The target is a carrier domain-containing protein from Methylopila.

Target sequence (possibly one domain of the protein): MLAGAETLQIDDNSIFSALTTKYGSVRLDEKMSEEKNELLAEISEVLETVVNRRVELRTDMNIVNDLGLDSIAVMNFCMALEDKFDISIPLHDMASVVTVDDLAKTIQALRSNA

Starting nanobody, numbered sequentially along the chain: EVQLLESGGGLVQPGGSLRLSCAASGRTSRIVIMAWFRQAPGKERELVSEIDFFGSTNYADSVKGRFTISRDNSKNTLYLQMNSLKPEDTAVYYCNAFSMTRAGEYDYWGQGTLVTVSS

Modelled complex:
């Protein structure tokens, strides 16, 4: 259950009401960030097995340009992700992935539909 | 198993054009790279051009600017548009597909199509 509701109501305090609404929104964003960070950590672990070196991933990294993966390495990475997450990634979907964020969203979507 | 069938070869005059096709059938979903190779009489087979599943292409220096590789995913067909043909382009042209699966990596080859560039 994601919390987006206000926890307090204070009379005639529009700044506090805005903060309460913002706080509720921040808590939802924090939960989504925690889940995404956990997924990114799992993706990083898989990538490290494929490239045999430590990699710290950021969501804005480009799979080809920033990670230096050619198409064979990307395919090995894809197969390792399929094993880790027990999903099937159509090659067409991988061809559409540009950034680490794109990849994370693709994995989340495939896990939800499995 | 992937099966590849080339077509479009023939006799053409220097400066002419040909378009080669390669129809892929079978288990094509894990093809990572498709390519055209050629082998002239008395020479080793050489890479002409390749295209990966991202759509990224590479060309041998000898054909850059004259040849264009492309594919139509809806038809599982690879193409090679050959313009400004020279006698040196005379060869048997082979379609190649490189597949990567959990069971291993596999190269598949067509039987070839002959291109003759002659006056």
């Amino acid at each position: 259950m994601l919390a987006g509701a206000e926890t307090l109501q204070i009379d005639d305090n529009s700044i506090f009401s805005a903060l309460t609404t913002k706080y509720g929104s921040v808590r939802l964003d924090e939960k989504m960030s925690e889940e995404k960070n956990e997924l990114l950590a799992e993706i990083s672990e898989v990538l490290e097995t494929v490239v045999n070196r430590r990699v710290e991933l950021r969501t804005d990294m480009n799979i080809v340009n920033d990670l230096g993966l050619d198409s064979i390495a990307v395919m090995n990475f894809c197969m390792a992700l399929e094993d880790k997450f027990d999903i099937s990634i159509p090659l067409h979907d991988m061809a559409s992935v540009v950034t680490v964020d794109d990849l994370a969203k693709t994995i989340q979507a495939l896990r939800s539909n499995a | 198993e992937v099966q590849l069938l080339e077509s479009g070869g023939g006799l053409v005059q220097p400066g002419g054009s040909l378009r080669l096709s390669c129809a892929a059938s079978g288990r094509t979903s894990r093809i990572v790279i498709m390519a055209w190779f050629r082998q002239a009489p008395g020479k080793e087979r050489e890479l002409v051009s390749e295209i990966d599943f991202f759509g990224s292409t590479n060309y041998a220096d000898s054909v850059k600017g004259r040849f264009t590789i492309s594919r139509d995913n809806s038809k599982n067909t690879l193409y090679l548009q050959m313009n400004s043909l020279k006698p040196e382009d005379t060869a048997v042209y082979y379609c190649n597909a490189f597949s990567m699966t959990r069971a291993g990596e596999y190269d598949y080859w067509g039987q070839g199509t002959l291109v003759t560039v002659s006056s």

All structures here are modelled, and every effect on binding is a prediction rather than a measurement.

## Candidate 1

Q: What does R102H do to the binder's affinity for the target?

A: It raises predicted affinity, so this candidate becomes the reference, the best design so far and the basis for further substitutions. In the binder's CDR3 loop, Arg102 lies against the target's Met79 and forms a salt bridge with Asp83. His102 keeps the methionine contact and hydrogen-bonds to the target's Glu82 instead. A compact ring may suit this stretch of helix better than a long, flexible chain.

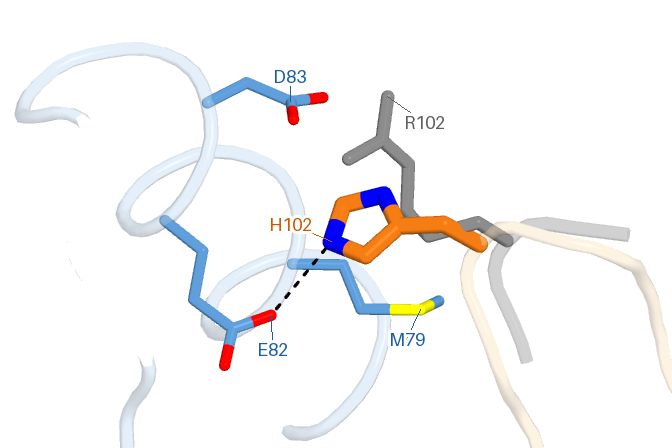
R102H near Met79, Glu82 and Asp83, with the old side chain gray, the new one orange and target residues blue. In every panel, a dashed line is a polar contact in that particular model; only those that persist from model to model count as bonds in the text.

## Candidate 2

Q: Is F54Y+M100T a favourable change for binding?

A: No, it is predicted to be strongly unfavourable. In CDR2, Tyr54 keeps phenylalanine's contacts with the target's Val64 and Val74 and adds Ala95. In CDR3, the shorter Thr100 still meets the target's Met75 and Met79 but loses Ile72, which the binder's Val32 picks up. Either lost hydrophobic reach or a hydroxyl in greasy surroundings could be responsible.

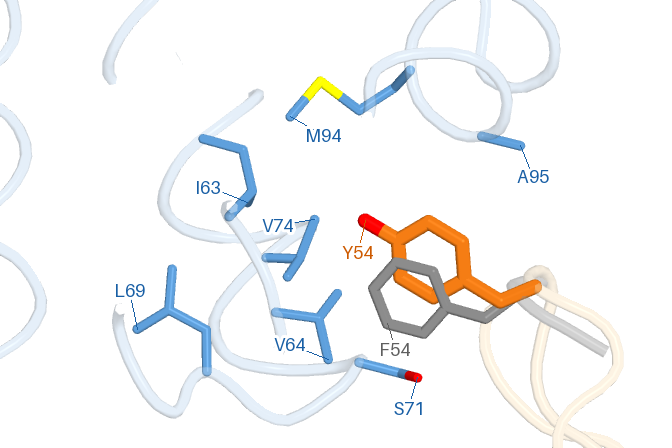
F54Y with target residues including Val64, Val74 and Ala95.

## Candidate 3

Q: Should I worry that S29Y+M100Q might hurt binding?

A: Yes, predicted binding is far worse. In the reference, Ser29 in CDR1 only grazes the target's Leu91, while Met100 rests on Ile72, Met75 and Met79. The candidate has no reliable bound model. Polar glutamine seems a poor match for that oily patch, although Tyr29 may share the blame.

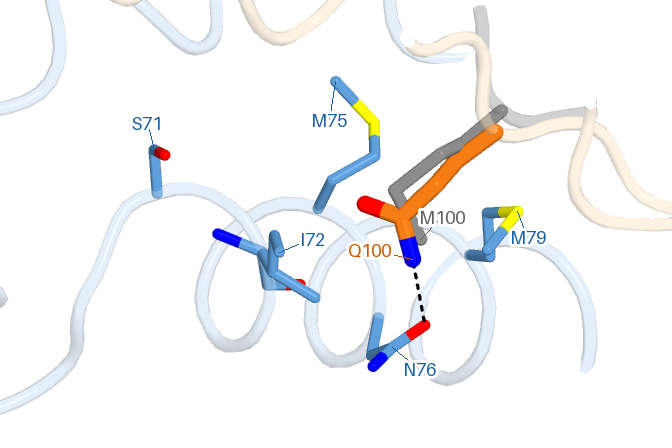
M100Q with target residues including Ile72, Met75 and Met79.

## Candidate 4

Q: Should I expect S29F+R30L to boost binding?

A: No, expect a steep decline. In CDR1, the binder's Arg30 lies along the target's Met75 and pairs with Glu82. Leucine cannot make that salt bridge, and phenylalanine adds bulk next door at position 29. The modelled complex is too uncertain to show what either new residue touches.

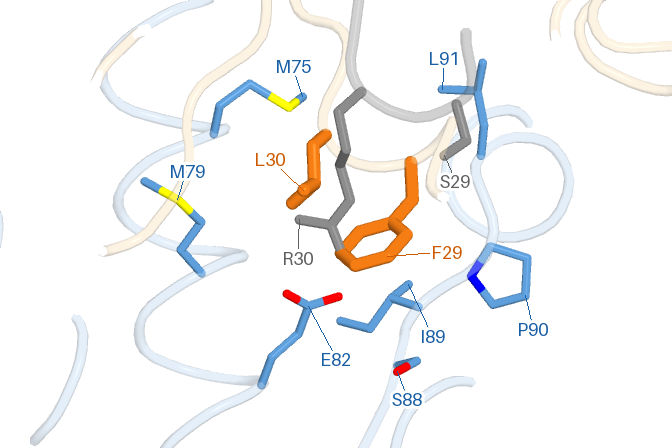
S29F+R30L with target residues including Met75, Glu82 and Leu91.

## Candidate 5

Q: What does S29N+R30Y do to affinity?

A: It sharply lowers predicted affinity. Asn29 skims the target's Leu91 as serine does, but Tyr30 finds no lasting partner, giving up both Met75 and Glu82. The binder's Phe53 loses the target's Val74, and its Phe98 loses Ile72 while its Val32 gains it. Two costly pairs now lack Arg30, which suggests it matters, though both also alter position 29.

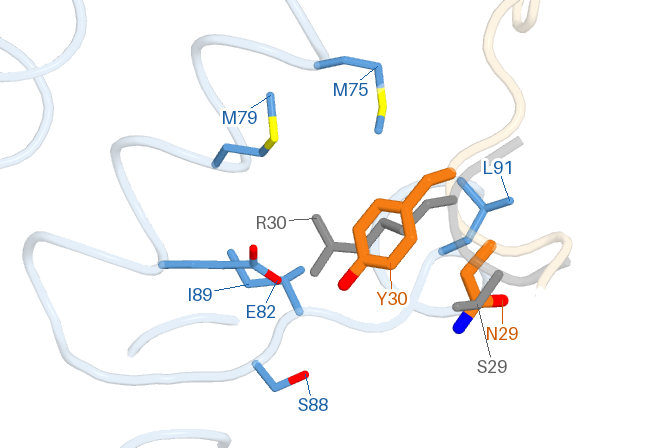
S29N+R30Y with target residues including Met75, Glu82 and Leu91.

## Candidate 6

Q: Could you say whether F53Y helps binding?

A: The prediction is unfavourable. Phe53 in CDR2 nestles among the target's Ser71, Val74, Leu91, Met94 and Ala95. Tyrosine keeps only Leu91 and Ala95, while adding contact with His92 and a hydrogen bond to its backbone. The binder's Phe54 also loses the target's Val64. The hydroxyl appears to draw the ring out of a hydrophobic pocket, at a price one hydrogen bond does not cover.

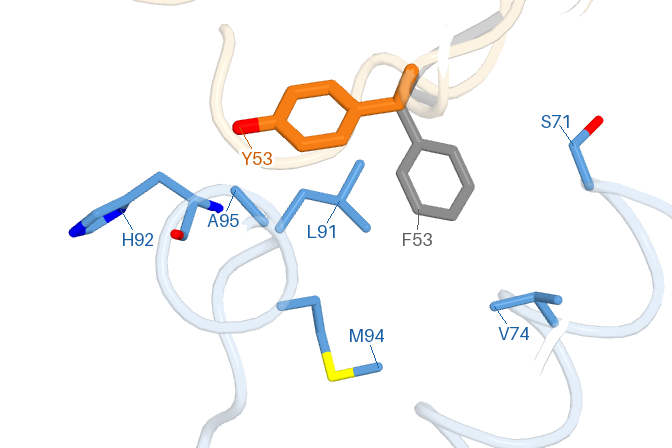
F53Y with target residues including Val74, Leu91, His92 and Met94.

## Candidate 7

Q: Is there reason to fear that S29D+I31Y will harm binding?

A: No, it should enhance it, and this becomes the reference. Both CDR1 positions only brush the target's Leu91, before and after. Elsewhere, the binder's Arg30 gains a hydrogen bond to the backbone of the target's Ile89, and its Phe53 reaches Met75. The pair may help indirectly by settling the loop, but neither substitution can be credited alone.

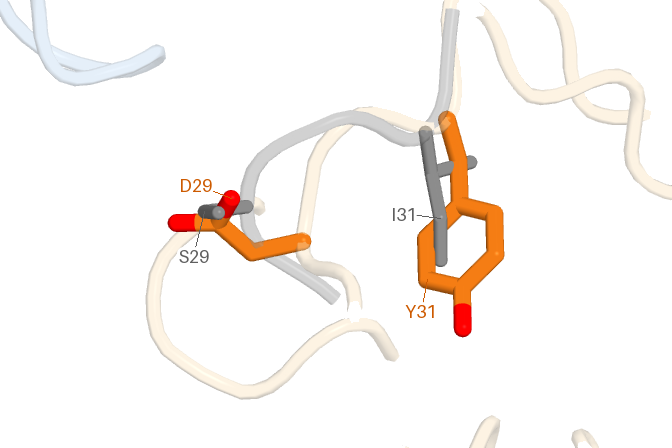
S29D+I31Y, with no target residue near enough to draw.

## Candidate 8

Q: Is Y31F likely to boost binding?

A: No, expect essentially no change, so Tyr31 stays. Either ring makes only glancing contact with the target's Leu91, and the hydroxyl seems dispensable. The binder's Phe53 loses its contact with the target's Met75 at no evident cost.

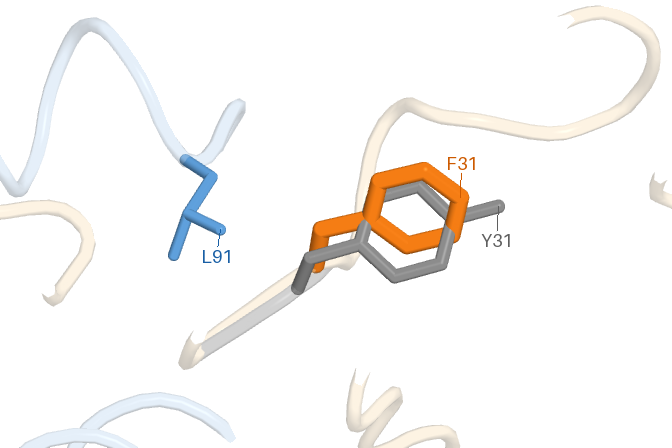
Y31F beside the target's Leu91.

## Candidate 9

Q: How does F54L+H102K affect affinity?

A: Predicted affinity holds steady, and the reference is unchanged. Leu54 keeps the target's Val74 but trades Val64 and Ala95 for Ser71. Lys102 forms a salt bridge with the target's Asp83, giving up histidine's contacts with Met79 and Glu82. The substitutions could each be neutral, or they could cancel.

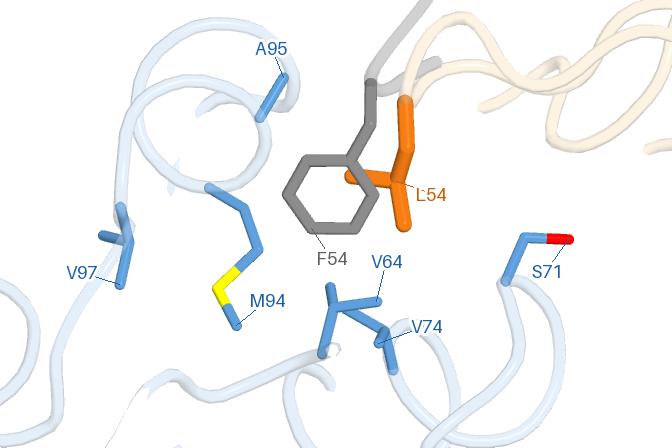
F54L with target residues including Val64, Ser71, Val74 and Ala95.

## Candidate 10

Q: Is F53Y favourable in the current reference?

A: No, its predicted cost is large here. Of phenylalanine's partners on the target, tyrosine retains Leu91 and Ala95 and abandons Ser71, Val74, Met75 and Met94. This time no hydrogen bond compensates, strengthening the inference that the pocket disfavours a polar tip.

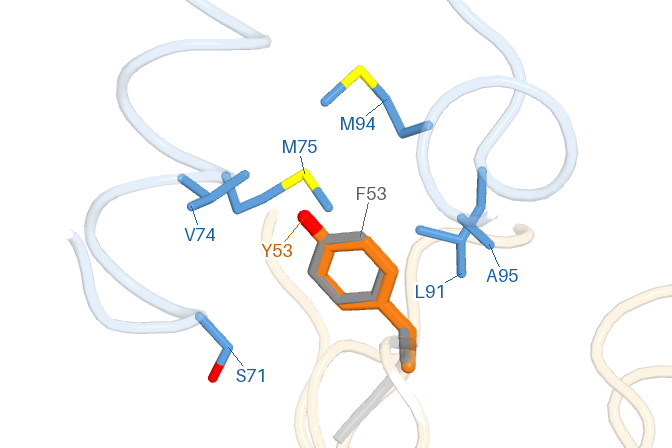
F53Y with target residues including Val74, Met75, Leu91 and Met94.

## Candidate 11

Q: Should I be concerned about H102R?

A: Yes, binding is predicted to worsen. The restored arginine lies against the target's Glu82 and forms salt bridges with both it and Asp83, but loses histidine's contact with Met79. Extra charge pairs need not help, perhaps because exposed charges are already well satisfied by water.

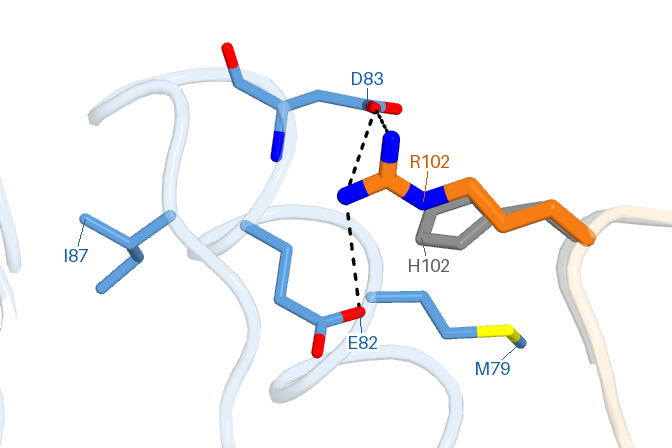
H102R with target residues including Met79, Glu82 and Asp83.

## Candidate 12

Q: Can I expect a boost from F53W+T101N?

A: No, a large decline is predicted. Trp53 keeps most of phenylalanine's partners but loses the target's Ser71, and the binder's Phe54 loses Ala95. Position 101 in CDR3 hardly reaches the target's Met79 with either side chain. An oversized ring in the pocket is the likelier cause, though the pairing leaves that unproven.

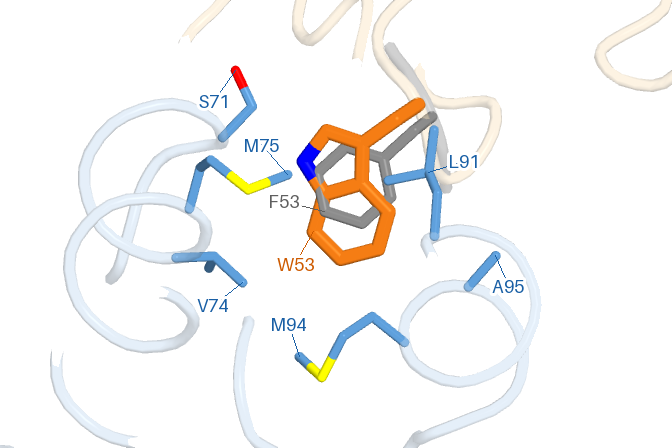
F53W with target residues including Ser71, Val74, Leu91 and Met94.

## Candidate 13

Q: What does D52S do to affinity?

A: It lowers it in the model. Asp52 in CDR2 sits against the target's Ser71, which the shorter serine scarcely reaches. The binder's Phe53 also loses the target's Ser71, and its Phe54 loses Ala95, so aspartate may help position the neighbouring rings.

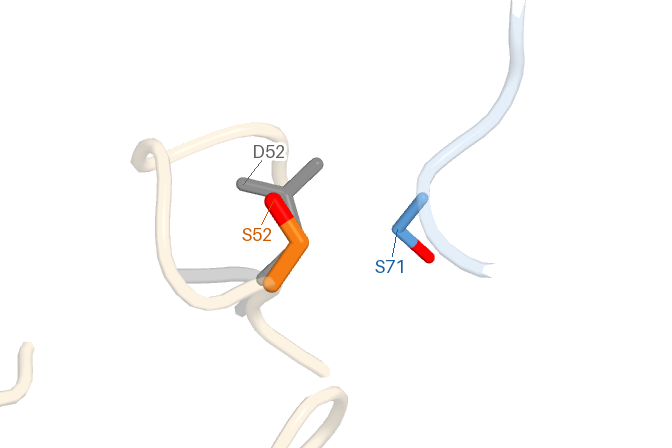
D52S beside the target's Ser71.

## Candidate 14

Q: Would I33R be a favourable change?

A: No, it is computed to be very unfavourable. Ile33 in CDR1 makes hydrophobic contact with the target's Ile72, whereas arginine finds no stable partner. The binder's Asp52 gains a hydrogen bond to the target's Ser71, but that probably cannot offset a long, charged side chain beside a nonpolar surface.

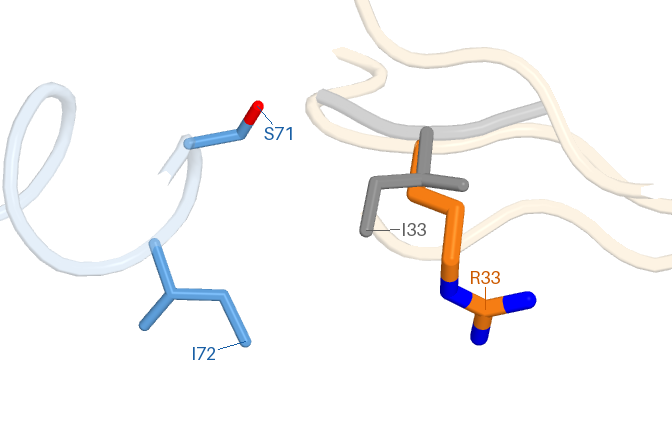
I33R near the target's Ser71 and Ile72.

## Candidate 15

Q: Should I worry about D52Y?

A: Yes, predicted binding falls sharply, and no trustworthy bound arrangement emerges. The binder's Asp52 already sits close to the target's Ser71, so tyrosine may simply not fit. Together with the serine result, this suggests the site favours aspartate's size, its charge or both.

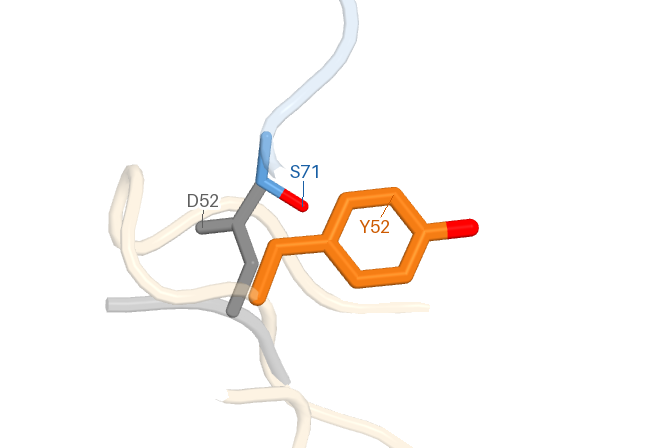
D52Y near the target's Ser71, with the variant laid onto the reference's pose.

## Candidate 16

Q: Should I expect F53G to improve binding?

A: No, expect a severe decline. Glycine removes the ring that fills the target's pocket around Val74, Leu91 and Met94, and the model cannot place the binder with confidence. An empty pocket and a floppier loop could both contribute.

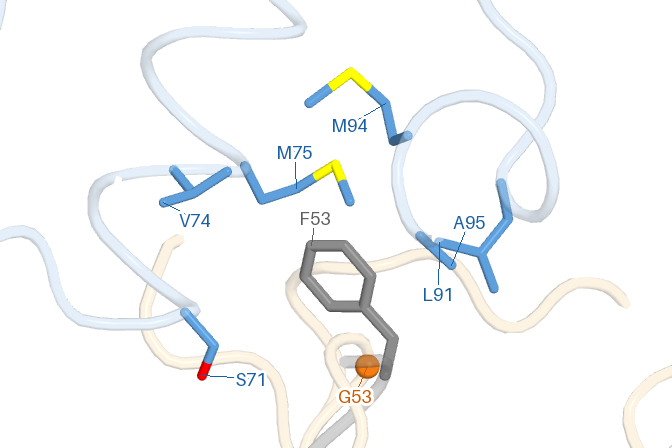
F53G near the target's Val74, Leu91 and Met94, with the variant laid onto the reference's pose.

## Candidate 17

Q: What effect does E105Y have on affinity?

A: Nothing meaningful is predicted, so Glu105 stays. This CDR3 glutamate has no consistent target contact, while tyrosine hydrogen-bonds to the target's Asn76. A bond at the rim may do little more than replace one with water.

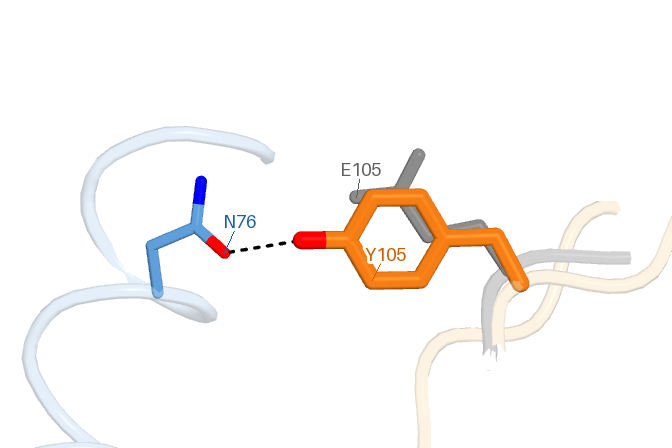
E105Y beside the target's Asn76.

## Candidate 18

Q: Is F54L on its own favourable for binding?

A: Yes, it is predicted to be favourable, and it becomes the reference. Leu54 again sits on the target's Ser71 and Val74, releasing Val64 and Ala95, while the binder's Ile33 loses the target's Ile72. Lost contacts do not explain a gain, though the smaller side chain may fit more comfortably. The result also suggests that H102K cancels this benefit in candidate 9.

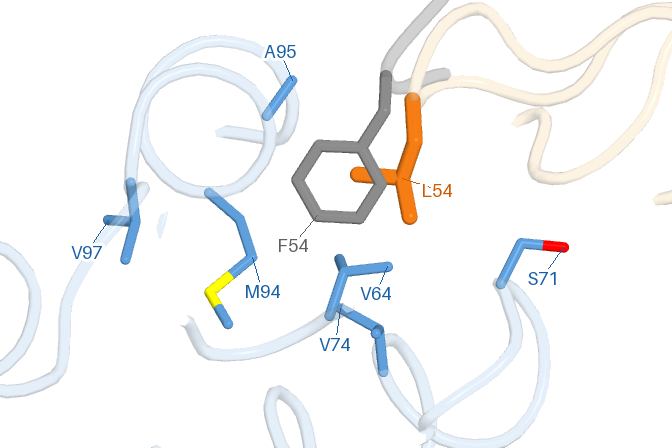
F54L with target residues including Val64, Ser71, Val74 and Ala95.

## Candidate 19

Q: Should I worry that D107N might weaken binding?

A: No, it seems to leave predicted binding alone, and it is not carried forward. Neither side chain at this CDR3 position holds a target contact. The binder's Ile33 regains the target's Ile72 without apparent benefit.

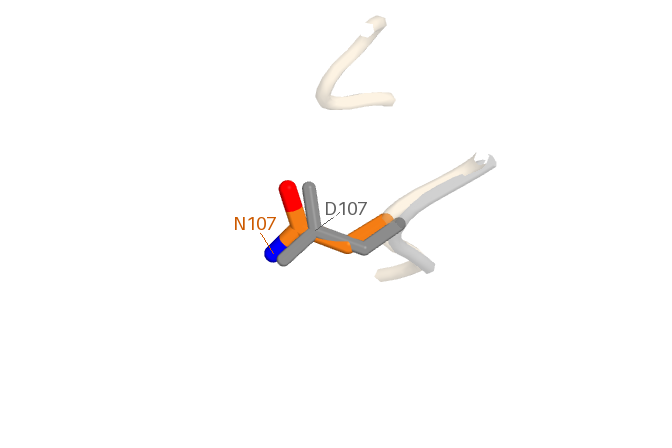
D107N, with no target residue near enough to draw.

## What the target wants

The best design is candidate 18, carrying S29D+I31Y+F54L+R102H. Its interface is modelled with confidence, and its predicted binding is far better than the starting nanobody's.

Final sequence: EVQLLESGGGLVQPGGSLRLSCAASGRTDRYVIMAWFRQAPGKERELVSEIDFLGSTNYADSVKGRFTISRDNSKNTLYLQMNSLKPEDTAVYYCNAFSMTHAGEYDYWGQGTLVTVSS

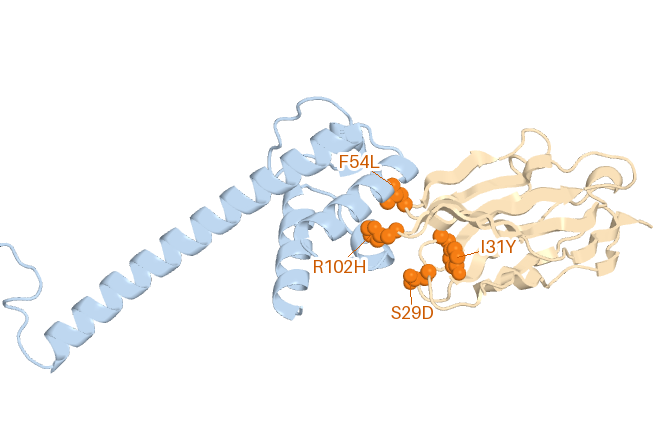
The final complex, with the target pale blue, the binder pale orange and side chains that differ from the start as orange spheres.

The predictions favour well-fitted hydrophobic side chains against the target's helices. The binder's Phe53 fills the pocket lined by the target's Val74, Met75, Leu91, Met94 and Ala95, with leucine preferred beside it at 54. The binder's Val32, Phe98 and Met100 cover the target's Ser71, Ile72, Met75 and Met79, although none of the three is tested alone.

Around this core, the models favour specific polar partners: the binder's Asp52 hydrogen-bonding to the target's Ser71, Arg30 reaching the target's Glu82 and Ile89 backbone, and His102 meeting the target's Met79 and Glu82. In CDR1, Asp29 with an aromatic residue at 31 appears to help indirectly.

The predictions argue against a polar tip or a missing ring at binder position 53, serine or tyrosine at 52, and arginine at 33 or 102. Paired substitutions also caution against tryptophan at 53, polar residues at 100 and losing Arg30. An extra hydrogen bond or salt bridge is not enough by itself to improve predicted binding, especially when it costs hydrophobic contact.